# Design review of a nanobody against an Anaerolineaceae DUF493 protein

Target, the DUF493 domain-containing protein from Anaerolineaceae bacterium: MDEQSQPQLEFPLLFPLRIIGEEAEDFEEFVLEIVRRHVPDLLSENVVSRLSREQRYRSISVEFIAQNRAQVDNLCQELSQHKRIKMLL

Starting nanobody, numbered sequentially along the chain: EVQLVESGGGLVQAGGSLRLSCAASGRTFSTAIFGWFRQAPGKERTFVARIYPGFFPPYYADSVKGRFTISRDNAKNTVYLQMNSLKPEDTAIYYCAATVLLDDGDLEEYWGQGTQVTVSS

All structures and binding effects here are computed, not measured.

1. Relative to the starting design, Y52V+L107Y is predicted to weaken the association greatly. In the starting binder, Tyr52 of CDR2 hydrogen-bonds to target Ser80 and rests on Leu88, while Leu107 of CDR3 lies against target Ile20, Tyr57, Lys86 and Met87. The variant cannot be placed reliably on the target, so its contacts offer no explanation. The start remains the working design.

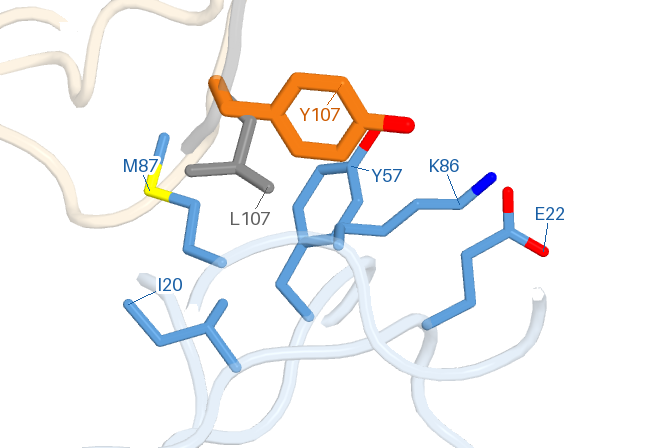
L107Y by target Ile20, Tyr57 and Lys86, with the old side chain gray, the new orange and target residues blue. Here and below, any dashes link polar atoms that lie close in one sampled model; the text follows the consensus of the predictions, so the two can differ.

2. Predicted binding after R50S+L107V is worse than that of the working design. Ser50 in CDR2 loses the arginine's hydrogen bond to the backbone of target Ser80, and the shorter binder Val107 reaches only target Tyr57. The bond from binder Tyr52 to Ser80 also disappears. Either mutation could be responsible, and neither is kept.

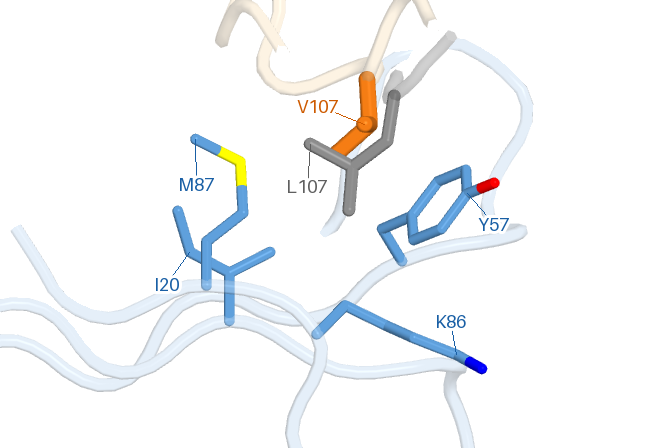
L107V with target Ile20, Tyr57, Lys86 and Met87.

3. Modelled binding after T28S+I33A improves greatly. Both lie in CDR1, where position 28 has no lasting target contact before or after. Binder Ala33 still touches target Met87, which gains binder Pro53 as a partner and loses Leu101 and Leu107. The smaller side chain may let the loops settle better around the methionine, though neither mutation is tested alone. This becomes the working design.

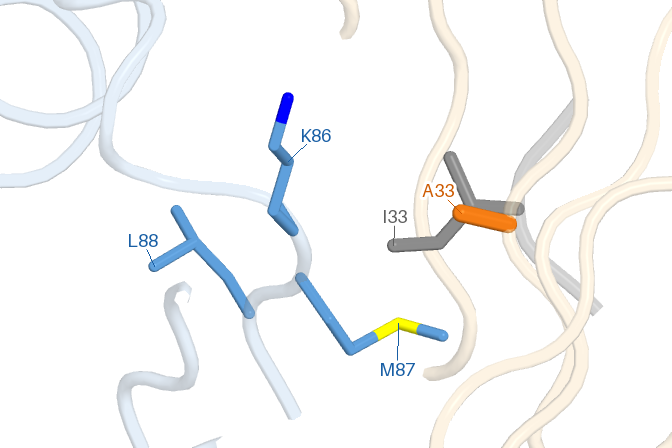
I33A beside target Lys86, Met87 and Leu88.

4. Y52T+F56L is expected to weaken binding. In CDR2, Thr52 loses the hydrogen bond to target Ser80 and only grazes Leu88. Binder Leu56 keeps target Leu88 and Leu89 but, in this shifted pose, misses Phe15, Leu17 and Cys76. Binder Ala33 and Pro53 also leave target Met87. The two effects cannot be separated, and the pair is dropped.

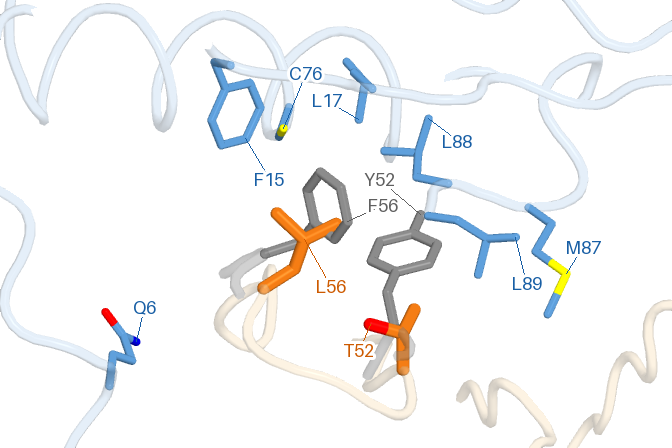
Y52T+F56L with target Phe15, Leu17, Cys76 and Leu88.

5. Given A33I+T99S, the variant is expected to fall far short of the working design. Binder Ile33 touches target Met87, while Ser99 in CDR3 loses most of the threonine's contact with it. Met87 trades binder Pro53 for Leu101 and Leu107 again. This reversal fits a preference for a small residue at 33, although the lost threonine methyl may also matter. Ala33 and Thr99 stay.

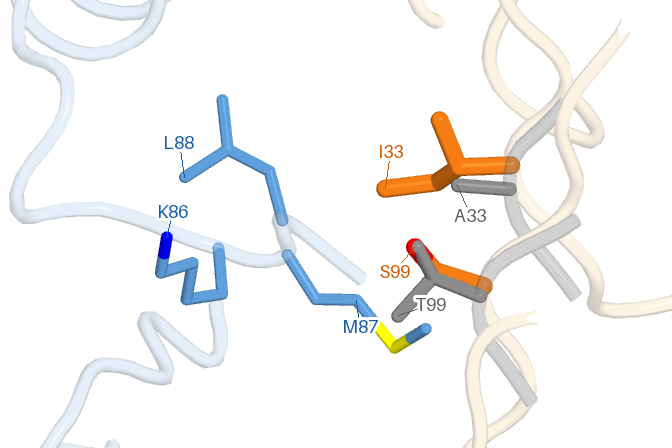
A33I+T99S beside target Lys86, Met87 and Leu88.

6. Under Y52L+D106S, predicted affinity goes down sharply. Binder Leu52 still rests on target Leu88 but has no hydroxyl to offer Ser80. In CDR3, Ser106 keeps target Tyr57 while losing the aspartate's hydrogen bond to target Ser52 and its contact with Glu54. The pose shifts, plausibly because two loops each lose a polar anchor. Neither mutation is kept.

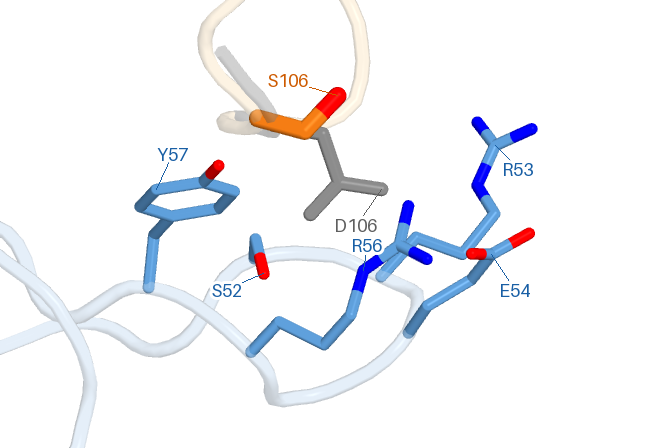
D106S with target Ser52, Glu54 and Tyr57.

7. Relative to the working design, A33F+L107M greatly weakens the modelled association. Binder Phe33 reaches target Lys86 as well as Met87, and binder Met107 keeps the leucine's partners and adds Met87. Binder Pro53, however, comes off Met87, as it does with Ile33. Bulk at 33 may obstruct the preferred fit even while adding contacts. The pair is discarded.

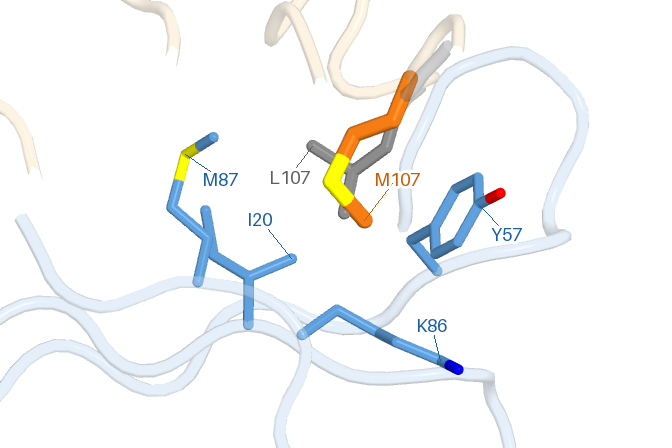
L107M with target Ile20, Tyr57, Lys86 and Met87.

8. Computed binding after Y52L+L101I is far worse than that of the working design. Binder Leu52 again lacks the bond to target Ser80, and Ile101 in CDR3 keeps target Leu89 but loses Ile20. CDR2 also gives up contacts from Phe56 to target Phe15 and from Pro58 to target Gln77. Suspicion falls on the recurring loss of binder Tyr52, and the working design stands.

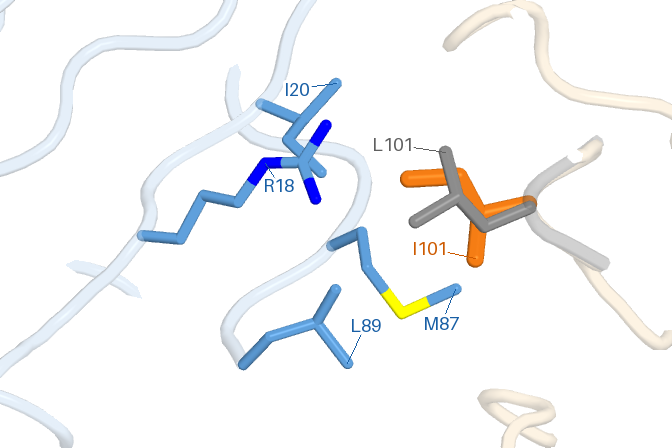
L101I among target Arg18, Ile20, Met87 and Leu89.

9. Predicted binding after L101I+D104E remains comparable. Binder Ile101 now keeps target Ile20 and loses Leu89. Glu104 in CDR3 preserves the packing and backbone-to-backbone hydrogen bond with target Arg53, a bond that needs no particular side chain. The apparent tolerance of L101I points to Y52L as the main cost in variant 8. The working design is unchanged.

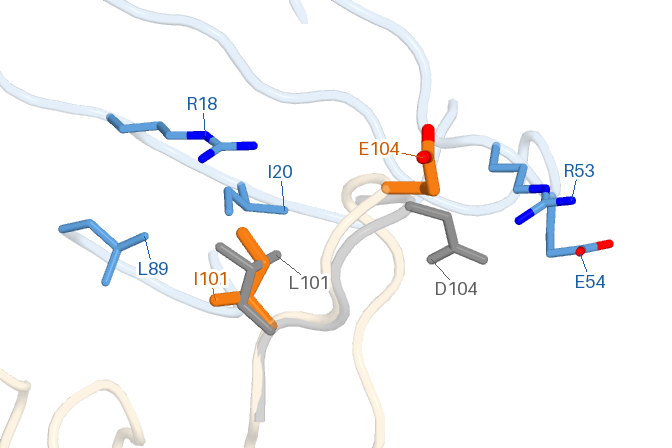
L101I+D104E with target Ile20, Arg53 and Leu89.

10. P53G+L107N is expected to weaken binding severely. Glycine removes the CDR2 proline ring that lies on target Met87 and Leu89. Binder Asn107 makes a backbone hydrogen bond to target Tyr57 but leaves Ile20 and Lys86, and the pose shifts. Both mutations remove nonpolar surface, and glycine may also loosen the loop. Neither is carried forward.

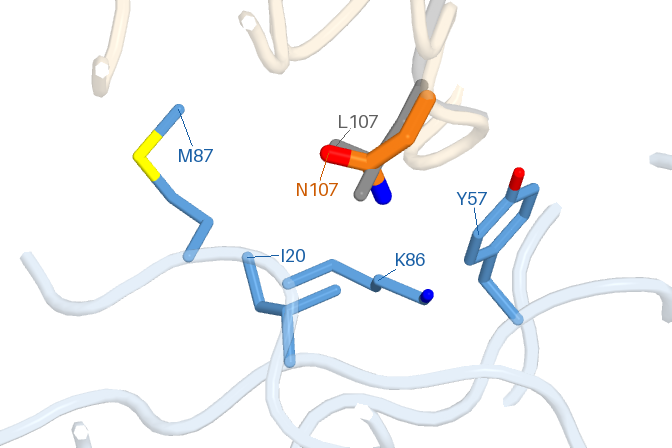
L107N with target Ile20, Tyr57, Lys86 and Met87.

11. Given R50H+D106N, the variant is expected to bind far less well than the working design. Binder Arg50 only brushes target Ser80, and His50 has no lasting contact. Binder Asn106 retains the hydrogen bond to target Ser52 but stops packing against Glu54 and Tyr57. The negative charge may matter, since Asp106 pairs with target Arg56 in the starting model, but that is an inference. Both mutations are dropped.

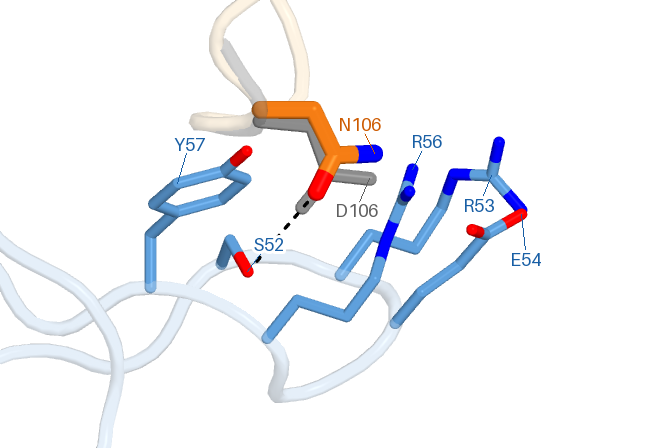
D106N with target Ser52, Glu54, Arg56 and Tyr57.

12. Under T31A+Y52N, computed affinity falls steeply. Ala31 in CDR1 loses the threonine's contact with target Leu89 and scarcely meets Met87. Binder Asn52 hydrogen-bonds to the backbone of target Leu88 instead of to Ser80, while binder Pro53, Pro57 and Pro58 each lose a contact. A short polar residue seems a poor substitute for tyrosine, though T31A may contribute. The working design stands.

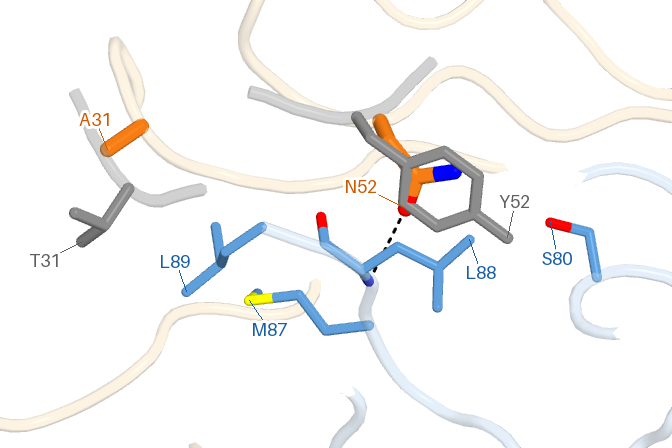
T31A+Y52N with target Ser80, Met87, Leu88 and Leu89.

13. Relative to the working design, F56W+Y59N is predicted to weaken the association greatly. In CDR2, Trp56 loses target Phe15, and Asn59 exchanges the tyrosine's packing on target Ser80 and Gln81 for a hydrogen bond to the Ser80 backbone. The pose shifts, and binder Tyr52 and Pro58 lose their hydrogen bonds. The larger ring at 56 or the missing ring at 59 could displace the loop. Neither is kept.

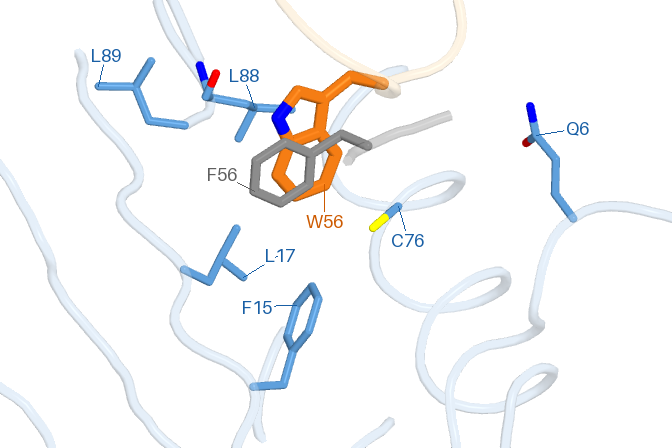
F56W among target Phe15, Leu17, Cys76 and Leu89.

14. Modelled binding after F56Y+Y59L is worse than that of the working design. Binder Tyr56 gains a hydrogen bond to the backbone of target Leu89 but loses Phe15, and binder Leu59 keeps target Ser80 without Gln81. Again the pose moves and binder Tyr52 and Pro58 lose their bonds, which the new one apparently cannot offset. The pair is dropped.

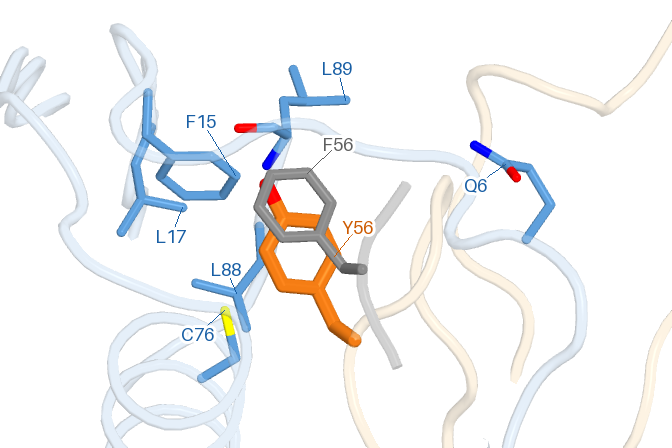
F56Y among target Phe15, Leu17, Cys76 and Leu89.

15. Predicted binding after F55N+D104S improves. Asn55 in CDR2 gives up packing on target Pro7 but keeps its backbone hydrogen bond to Arg69. Binder Ser104 holds target Arg53 as the aspartate does, and binder Asp106 gains a bond to the backbone of target Glu54. That bond also appears in variant 9 without benefit, so the contacts do not clearly explain the gain. This becomes the working design.

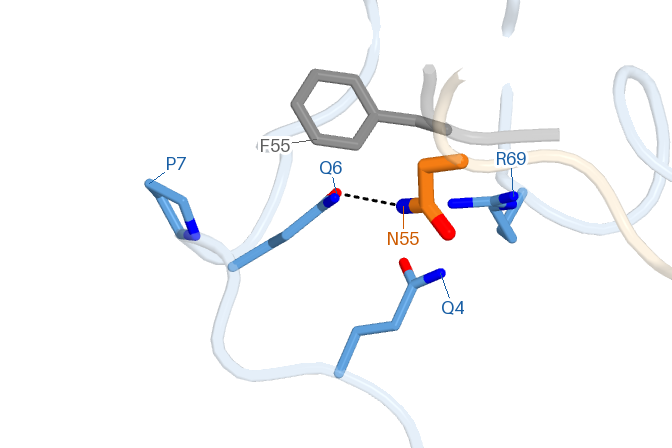
F55N near target Gln6, Pro7 and Arg69.

16. N55F+L107I is expected to weaken binding. Binder Phe55 lies on target Pro7 and Leu9 but lacks the backbone bond to Arg69. Binder Ile107 keeps target Ile20 and Tyr57 and loses Lys86, perhaps because it branches closer to the backbone than leucine. Either could account for the decline, and Asn55 and Leu107 stay.

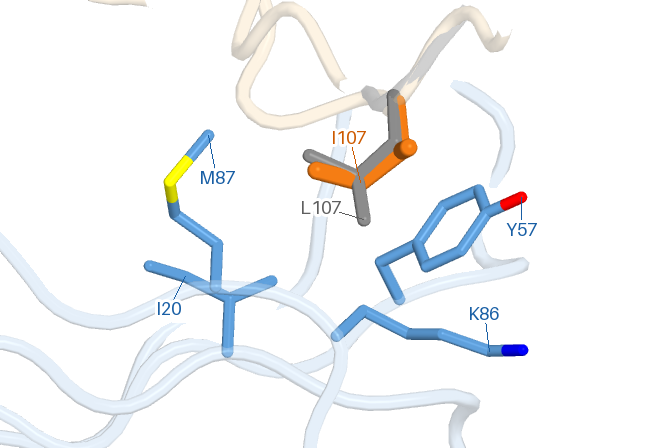
L107I with target Ile20, Tyr57, Lys86 and Met87.

17. Given F56E+D106Y, the variant is expected to fall far short of the working design. The binder adopts a different pose. Its Glu56 leaves target Phe15, Leu17, Cys76 and Leu89 for Pro16, and its Tyr106 lies on target Leu51, Ser52 and Arg53 without the aspartate's hydrogen bonds. A charge probably suits the nonpolar patch poorly, as does a bulky ring the polar loop. Both are discarded.

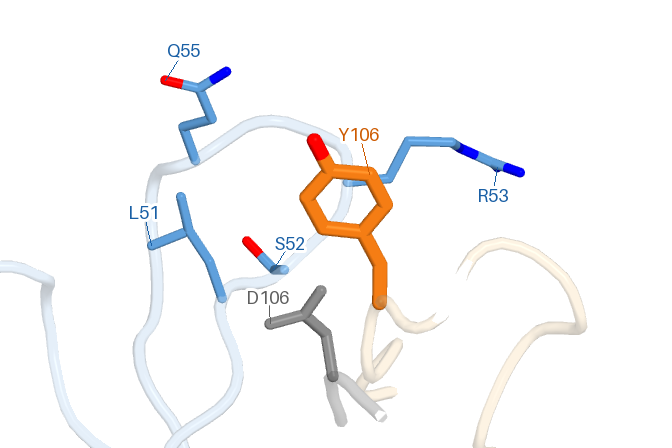
D106Y by target Leu51, Ser52 and Arg53, with the old binder laid onto the new pose.

18. Under Y59F+L107Q, predicted affinity drops sharply. Binder Phe59 keeps the tyrosine's contacts with target Ser80 and Gln81, whereas binder Gln107 loses target Ile20 and Lys86 and retains only Tyr57. A polar amide on this largely nonpolar surface is the likelier cause, though it is not isolated. The working design is unchanged.

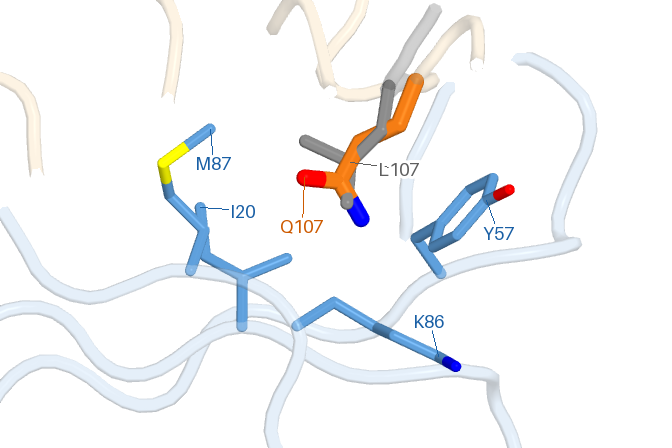
L107Q with target Ile20, Tyr57, Lys86 and Met87.

19. Relative to the working design, A32V+F56L is predicted to strengthen the association. Val32 in CDR1, like the alanine, only skims target Met87. Binder Leu56 keeps target Phe15, Leu17 and Leu89 and exchanges Cys76 for Leu88. The contacts do not settle which mutation helps, but leucine evidently can fit here, which suggests Y52T is the liability in variant 4. Both mutations are kept.

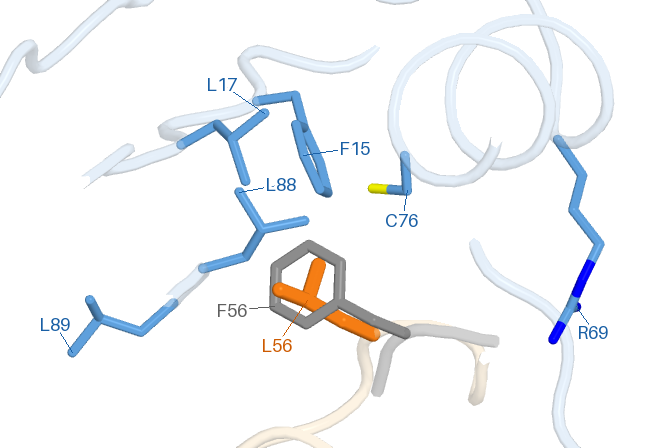
F56L among target Phe15, Leu17, Cys76, Leu88 and Leu89.

The best design is variant 19, which carries T28S+A32V+I33A+F55N+F56L+D104S and is predicted, with a confidently modelled interface, to bind far better than the start: EVQLVESGGGLVQAGGSLRLSCAASGRSFSTVAFGWFRQAPGKERTFVARIYPGNLPPYYADSVKGRFTISRDNAKNTVYLQMNSLKPEDTAIYYCAATVLLDSGDLEEYWGQGTQVTVSS

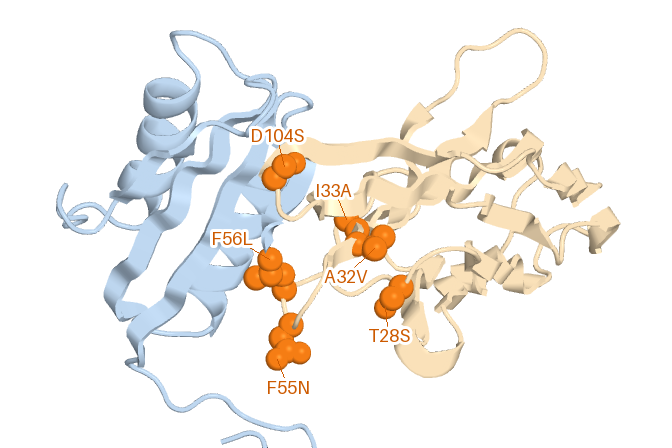
The final complex, with the target pale blue, the binder pale orange and side chains that differ from the start as orange spheres.

The predictions favor a binder that covers the target's nonpolar strand residues and makes hydrogen bonds to the helix and loop beside them. Because mutations come in pairs, preferences at single positions are inferences. In CDR2, they favor Tyr52, which both bonds to target Ser80 and rests on Leu88, and leucine or phenylalanine at 56 against target Phe15, Leu17 and Leu89. Binder Pro57, Pro58 and Tyr59 line the helix. Around target Met87, the favored arrangement is a small binder Ala33 together with Pro53 and Thr99.

In CDR3, the predictions favor Asp106 for its bond to target Ser52, Leu107 against target Ile20, Tyr57 and Lys86, and leucine or isoleucine at 101. Binder positions 55 and 104 hydrogen-bond through their backbones and accept small neutral polar residues. The changes to avoid are replacing Tyr52, Asp106 or Leu107, even with close relatives, adding bulk at 33, and placing a charge or a larger ring at 56.